The target is a Rap1a immunity protein domain-containing protein.

Target sequence: MTRITSTLLFALLSTSAYAITEAQFESVRALGKLNGTALNCKYIDETRRMKRSLVSTVPKLRVIGEAFDQSTNDAFLEIISNRQPCPSESTLSQQVDHAIQALSTKFAETPTTLLPKP

Starting minibinder: MNKKEKIIEEFKKKAKWFIEFFLDDFEFLKPFIYGDEEGDEDGGEYYLTDYFEKKLDKFKRNLFLILKELLEEEE

Structure prediction before any mutation:
Amino acid sequence: MTRITSTLLFALLSTSAYAITEAQFESVRALGKLNGTALNCKYIDETRRMKRSLVSTVPKLRVIGEAFDQSTNDAFLEIISNRQPCPSESTLSQQVDHAIQALSTKFAETPTTLLPKP
Amino acid sequence: MNKKEKIIEEFKKKAKWFIEFFLDDFEFLKPFIYGDEEGDEDGGEYYLTDYFEKKLDKFKRNLFLILKELLEEEE
């Protein structure tokens, strides 16, 4: 009977649905990259839009927050090291719209039990 | 105004903005920064976590390295 109990525990952990896919992490990192651009270029409305979208879309897990922050920092350092010019705010805004849509799509593919309604 | 003074002023402006950007995370990323003393995630108070303390240390180091790069480039 212990084997059945152990199997149930593993299934419950799996059904907690913290199986973050590579595609989901990529969508988070893509958003973080744009956030690093917004940081460097002082586009505060865009960074706030991205942060709100992240909070409303993804499970509040440390590994996701870390991926977003790491990607933000990496993009920022790359921009400074290479002296990359800032895109226009409207260009970045279009990229952010696309990244927010991709984030929503990728996280909607997880089991619905993790996305409580507001 | 000489080149060193100009670099220092540019660095000060960037540092001020980075601090404001970091503080913005406490408002707009609160659910990712949460964690009370008991580790309770249900309606607990939001605290600065080890994760963000490490992020802040790295951010400060990166600002220092950026200043060093600016100064070395002039040489």

All structures and binding outcomes here are computed predictions, not measurements.

## Variant 1: L29M, R61Q, L65A

The binder's L29, on its first helix, rests against the target's K51 and F68. On its second helix, R61 and L65 make no lasting contact. Swapping all three tightens the predicted hold compared with the starting design, and this variant becomes the current lead.

M29 keeps both neighbors and adds target L54, Q61 hydrogen-bonds to target N73, and A65 grazes target L77 and I80. Both the flexible methionine and the new hydrogen bond could be helping.

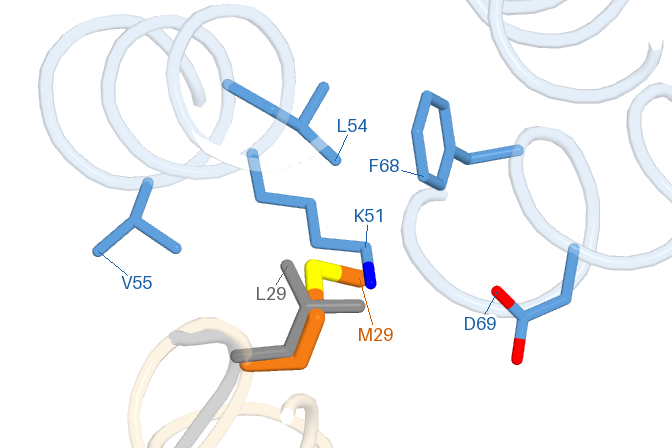
L29M beside target K51, L54, V55, F68 and D69, with the old side chain gray, the new one orange and target residues blue. Only one of the repeated predictions is pictured each time, with dashes for its possible hydrogen bonds; the text goes by what most predictions agree on, which may be fewer bonds.

## Variant 2: M29L, F32A

Binder M29, beside target K51, L54 and F68, returns to leucine. Alanine replaces F32, whose ring covers target L54, V55, K60, L61 and G65. This variant is predicted to bind far worse than the current lead.

It cannot be placed reliably on the target. Since the starting design tolerates L29, the likelier cause is losing the ring, whose largely nonpolar footprint a methyl group cannot cover.

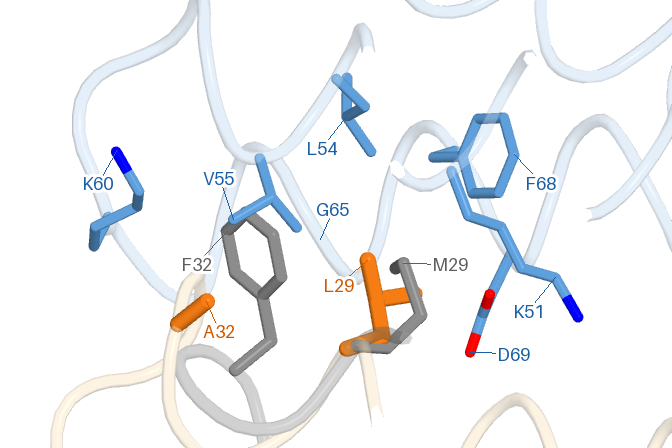
F32A and M29L overlaid on the earlier pose, near target K51, L54, V55, K60 and F68.

## Variant 3: F21L, P31V

On the binder's first helix, F21 touches target L39 and T47, while P31 touches target V55 and K60. Set against the current lead, the prediction for these swaps comes back far worse.

L21 keeps target L39 but trades T47 for I44, and V31 retains only target K60. A smaller side chain at 21 may pack less well, and removing proline may reshape the backbone beside binder F32.

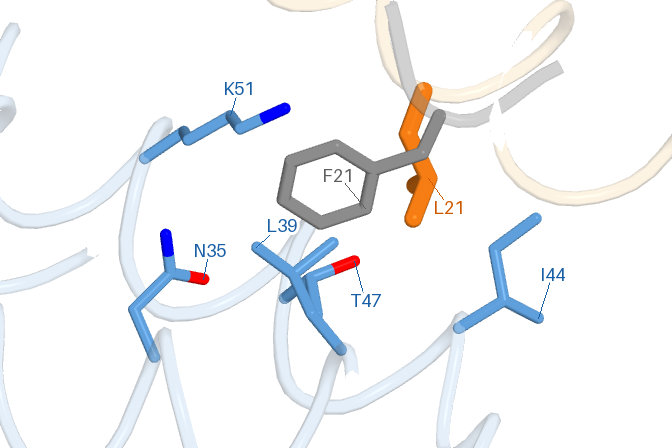
F21L among target N35, L39, I44, T47 and K51.

## Variant 4: E69N

Late in the second helix, binder E69 leans on target I80 and forms a salt bridge with target R83. The binder carrying E69N roughly matches the current lead in predicted binding, and the swap is not kept.

N69 hydrogen-bonds to the target's R83 and I80 backbone, while binder E73 picks up a salt bridge to that arginine. These contacts may offset the lost one.

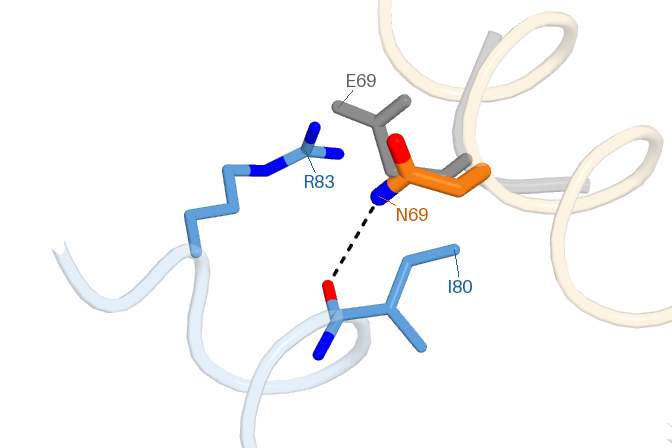
E69N next to target I80 and R83.

## Variant 5: K55G

Glycine replaces the binder's K55, a second-helix residue that pairs with target D69. The predicted outcome for binding is a steep decline.

G55 has no stable contact, and binder M29 slips away from target K51 and L54. Losing the charge pair probably hurts, and glycine's flexibility may also weaken the helix.

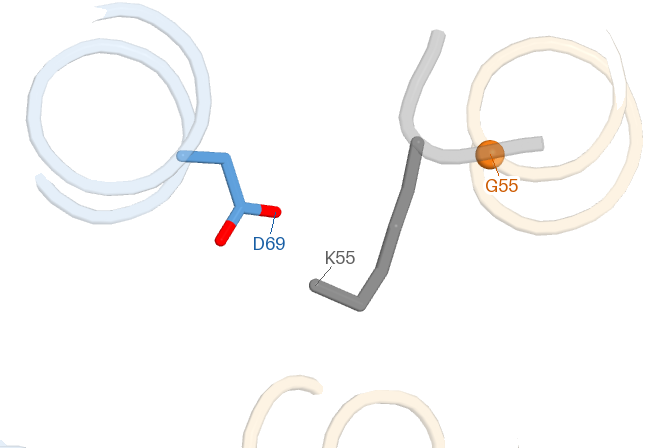
K55G opposite target D69.

## Variant 6: D25M, M29F, F32L, K54R

Binder D25 pairs with target K51 while lying near the like-charged target D69. The binder's M29 and F32 cover the patch around target L54, and its K54 touches target E66. The four swaps leave the modelled hold much looser than the current lead's.

No dependable bound arrangement emerges. Removing a salt bridge, enlarging position 29 and shrinking position 32 could each contribute.

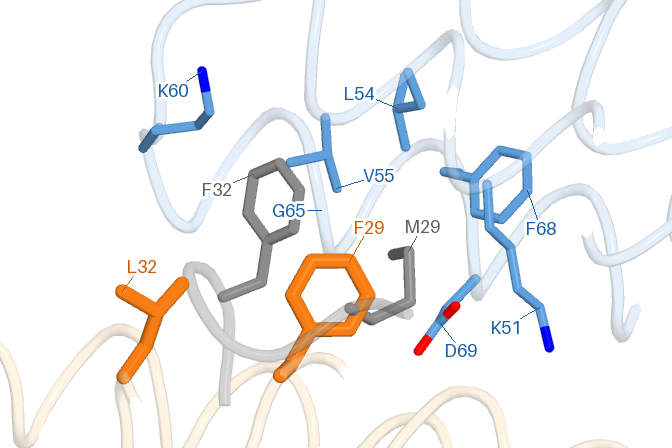
F32L and M29F superimposed on the earlier pose, around target K51, L54, V55, G65 and F68.

## Variant 7: K14E, D24E

On the first helix, binder K14 has no regular partner, while D24 forms a salt bridge with target R48. The K14E, D24E variant is expected to bind better, and it becomes the current lead.

E14 now pairs with target K42, and the longer E24 keeps its bridge to target R48. Turning a positive charge negative near a target lysine is a plausible explanation, though neither swap is tested alone.

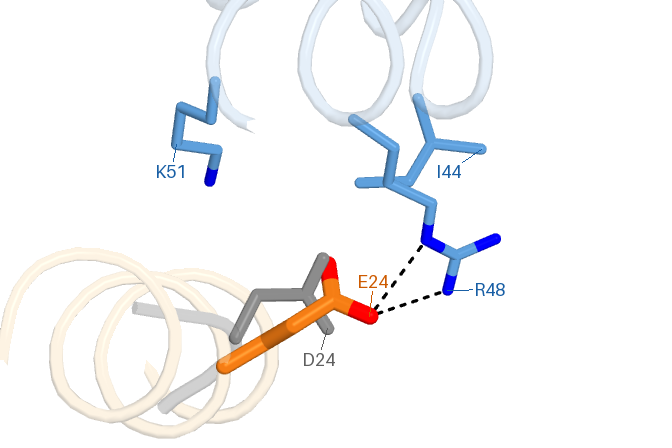
D24E near target I44, R48 and K51.

## Variant 8: F32N, K55Y, K58R, A65V

Binder F32 covers the patch around target L54, and K55 pairs with target D69. Binder K58 lies along target D69, Q70 and N73, and A65 meets target I80. Compared with the current lead, this combination is predicted to be far worse.

N32 touches only target V55, and Y55 just brushes target D69, which now pairs with R58. V65 stays on target I80. The replacement salt bridge apparently cannot make up for the missing ring and lysine.

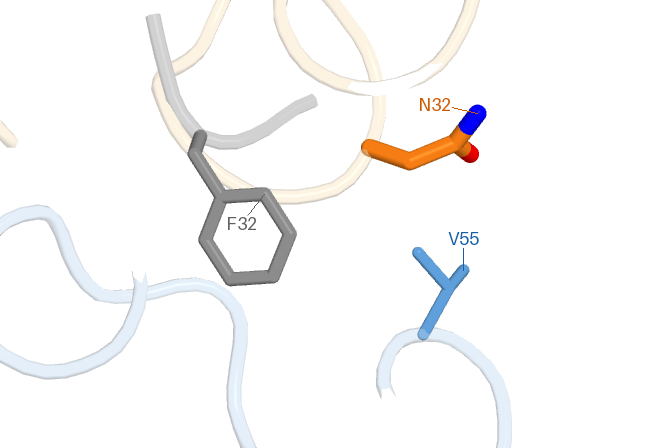
F32N by target V55, with the old binder overlaid on the new pose.

## Variant 9: E69S

Serine replaces binder E69, the salt-bridge partner of target R83. The binder carrying E69S outperforms the current lead in predicted binding and takes its place.

S69 sits against target I80 and hydrogen-bonds to target R83, including through the backbone. Binder I66 also settles onto target I80. Asparagine offers hydrogen bonds here too, without a gain in an earlier lead, so serine's smaller size may be what allows a closer fit.

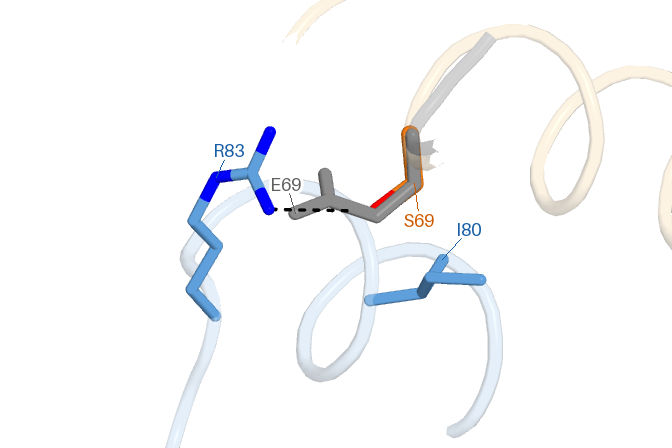
E69S alongside target I80 and R83.

## Variant 10: K55R

Binder K55, paired with target D69, becomes arginine and keeps its positive charge. The computed result is a large drop in binding.

R55 preserves the salt bridge and adds a hydrogen bond to target N73, so its own contacts do not explain the drop. However, binder F21, M29 and P31 lose touch with target T47, L54 and K60, respectively. The bulkier tip may shift how the whole binder sits.

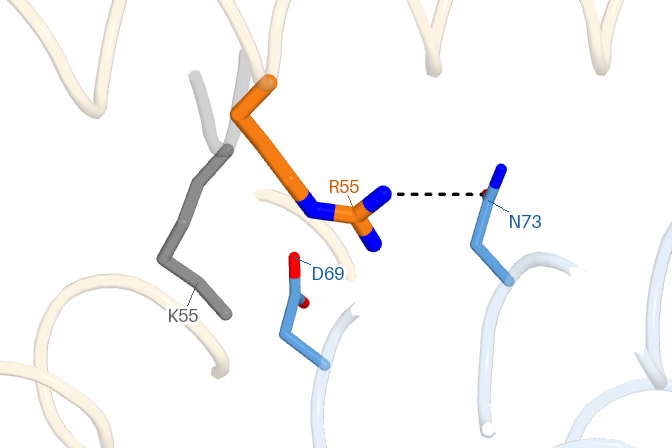
K55R facing target D69 and N73.

## Variant 11: F21Q

The ring of binder F21 nestles against target L39, I44 and T47. F21Q leaves the predicted grip looser than the current lead's.

Q21 reaches only target L39. A flexible, polar amide probably covers this mostly nonpolar surface less well than a broad ring.

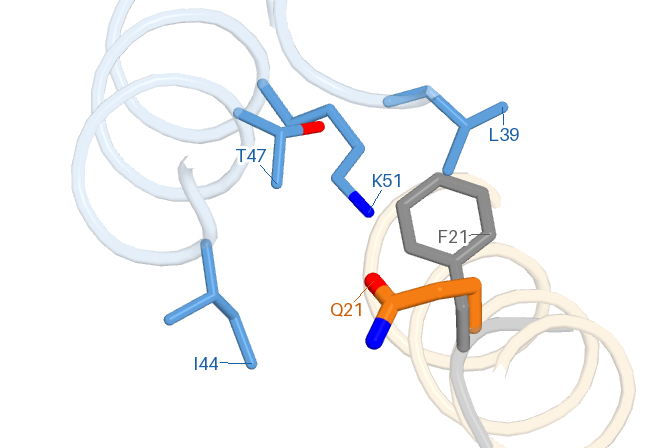
F21Q with target L39, I44, T47 and K51.

## Variant 12: F18L, K54R

Binder F18, on the first helix, contacts target L39 and F76, while K54, on the second, pairs with target E66. This variant is predicted to bind worse than the current lead.

Both new residues keep those partners, but binder F21 loses target I44 and T47. The neighboring packing may be sensitive to small changes in shape, and either swap could be responsible.

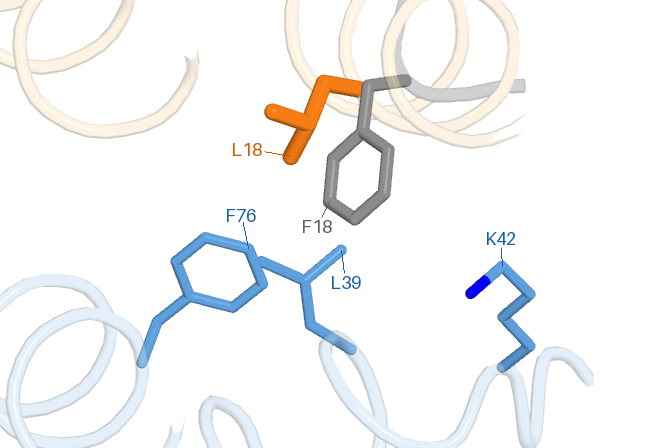
F18L beside target L39, K42 and F76.

## Variant 13: M29R

Binder M29 lies among target K51, L54, G65 and F68. With the current lead as reference, M29R comes out far worse in the prediction.

R29 forms a salt bridge with target D69, but of its old neighbors keeps only G65. The new charge pair seems a poor trade for methionine's nonpolar packing, perhaps because burying a charge is costly.

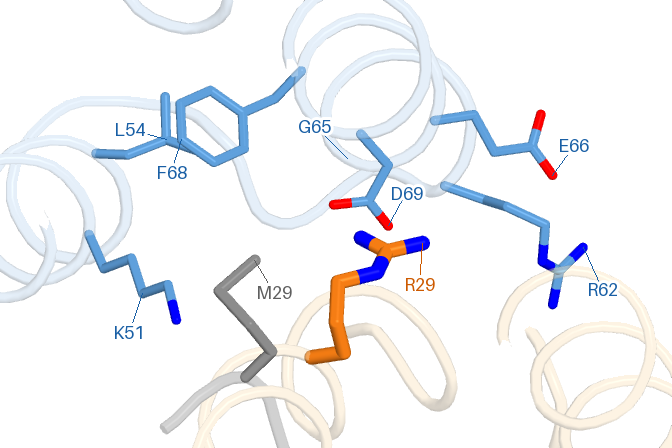
M29R amid target K51, L54, G65, F68 and D69.

## Variant 14: K54R, K58L, E75Q

Binder K54 pairs with target E66, K58 runs along target D69, Q70 and N73, and the binder's terminal E75 has no consistent contact. The binder carrying these swaps is predicted to underperform the current lead.

R54 switches to target D69, L58 meets target N73, F76 and L77, and Q75 remains free. Binder F18 loses target L39 and F76, suggesting that the second helix shifts at the first one's expense.

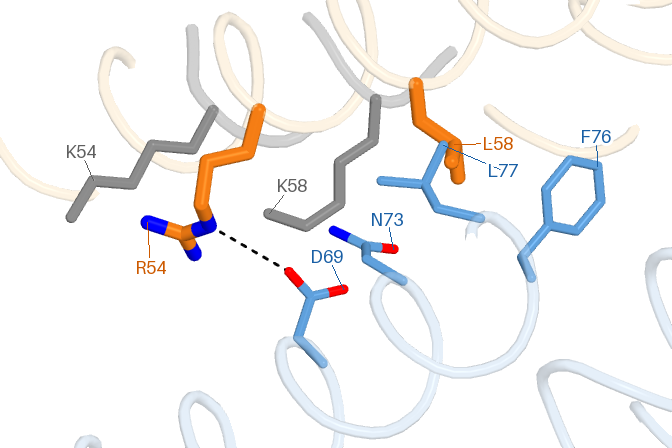
K58L and K54R near target D69, N73, F76 and L77, with the old binder overlaid on the new pose.

## Variant 15: G39I, Y51H, K58L, N62Q

G39, in the binder's loop, has no lasting partner. On its second helix, Y51 hydrogen-bonds to target D69, K58 touches target D69, Q70 and N73, and N62 meets target F76. The predicted outcome is an improvement, making this the current lead.

Q62 keeps target F76 and adds a hydrogen bond to target N73, while L58 rests on target D69 and N73. I39 only skims target R62, as H51 does target D69. Binder F32 also gains a backbone hydrogen bond with target R62. Glutamine's extra reach may help, but the credit belongs to the set.

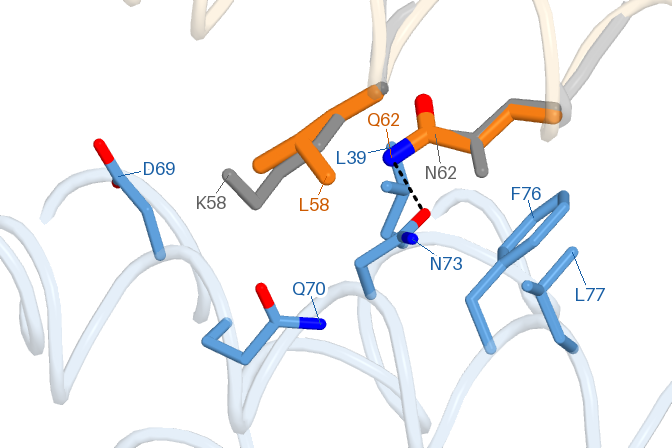
N62Q and K58L by target L39, D69, Q70, N73, F76 and L77.

## Variant 16: E20F, F21Q

Binder E20 makes no sustained contact, while its neighbor F21 touches target L39, I44 and T47. These swaps leave the predicted hold about as it is, and the current lead stays.

F20 finds no partner, and Q21 now touches both target L39 and I44. That may be why glutamine is tolerated here despite costing binding on its own earlier. Either E20F or the changed lead could make the difference.

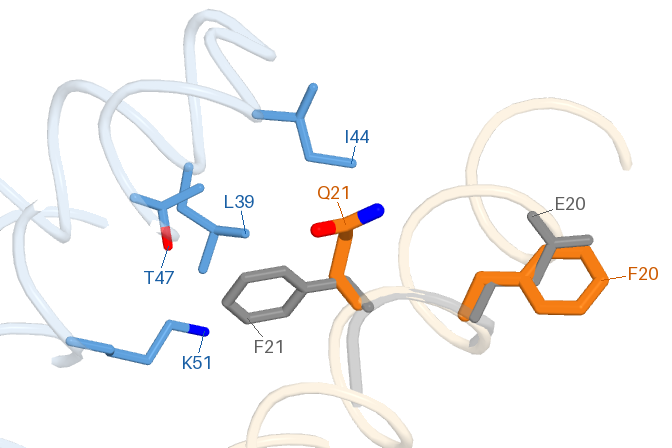
F21Q and E20F with target L39, I44, T47 and K51.

## Variant 17: F18S, D40N, K54R, L58Q

Binder F18 touches target L39, K42 and F76, and loop residue D40 has no regular partner. Binder K54 pairs with target E66, and L58 lies on target D69 and N73. This variant is expected to bind much worse than the current lead.

S18 loses the ring's contacts, and N40 stays free. R54 keeps its bridge but approaches the positive target R62, while Q58 hydrogen-bonds to target D69. Lost aromatic packing and charge repulsion are both plausible causes.

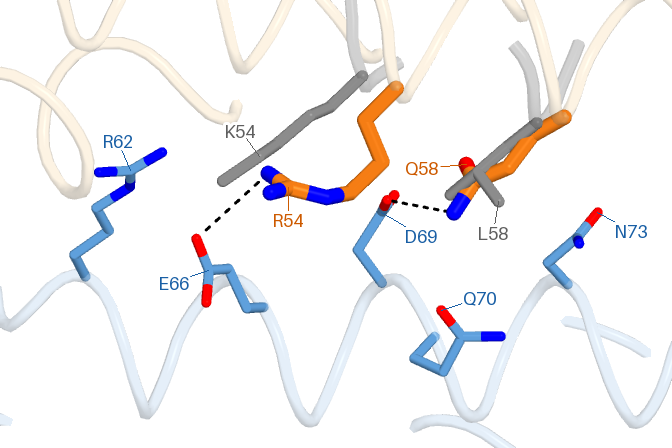
L58Q and K54R near target R62, E66, D69, Q70 and N73.

## Variant 18: E24R, L58Y

Binder E24 pairs with target R48, and L58 contacts target D69 and N73. Against the current lead, the prediction for these swaps is worse.

R24 puts a positive charge beside target R48, while Y58 spreads over target D69, Q70 and N73. Replacing attraction with repulsion probably hurts, though tyrosine's bulk may contribute.

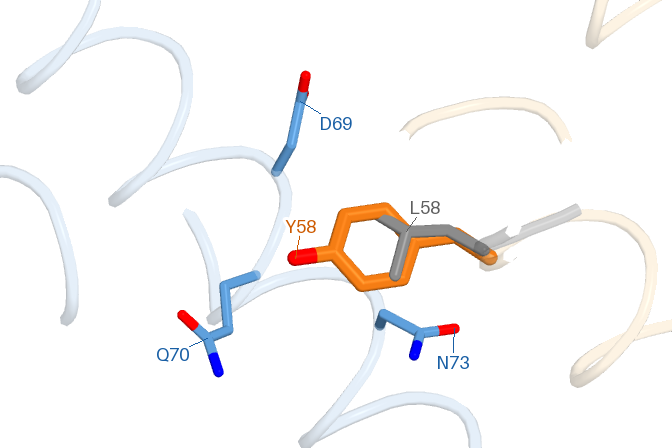
L58Y against target D69, Q70 and N73.

## The best design and what the target favors

Variant 15 is the best overall, with a confidently modelled interface and far better predicted binding than the start. It carries K14E, D24E, L29M, G39I, Y51H, K58L, R61Q, N62Q, L65A and E69S.

Final sequence: MNKKEKIIEEFKKEAKWFIEFFLEDFEFMKPFIYGDEEIDEDGGEYYLTDHFEKKLDLFKQQLFAILKSLLEEEE

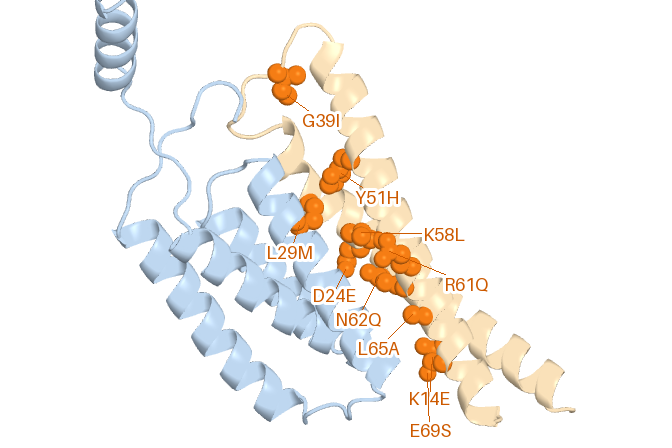
The final complex, with the target pale blue, the binder pale orange and side chains that differ from the start as orange spheres.

The predictions favor a nonpolar stripe along the binder's first helix. Aromatic W17, F18 and F21 gather around target L39, while flexible M29 and aromatic F32 cover the patch around target L54. Every variant that replaces F32 fares far worse, though always alongside other swaps. Position 21 tolerates glutamine in one setting.

Around that stripe, the predictions favor complementary charges: acids at binder positions 14, 24 and 25 for target K42, R48 and K51, and lysines at 54 and 55 for target E66 and D69. Farther along the second helix, glutamines at 61 and 62 hydrogen-bond to target N73, and a small serine at 69 suits the surface by target I80.

They argue against shrinking the rings at binder positions 18 and 32, putting arginine at 24 or 29, or replacing K55 with glycine or even arginine. K54R also appears only in losing variants, though never alone. On this target, a new polar contact seems worth little if it disturbs the first helix's packing.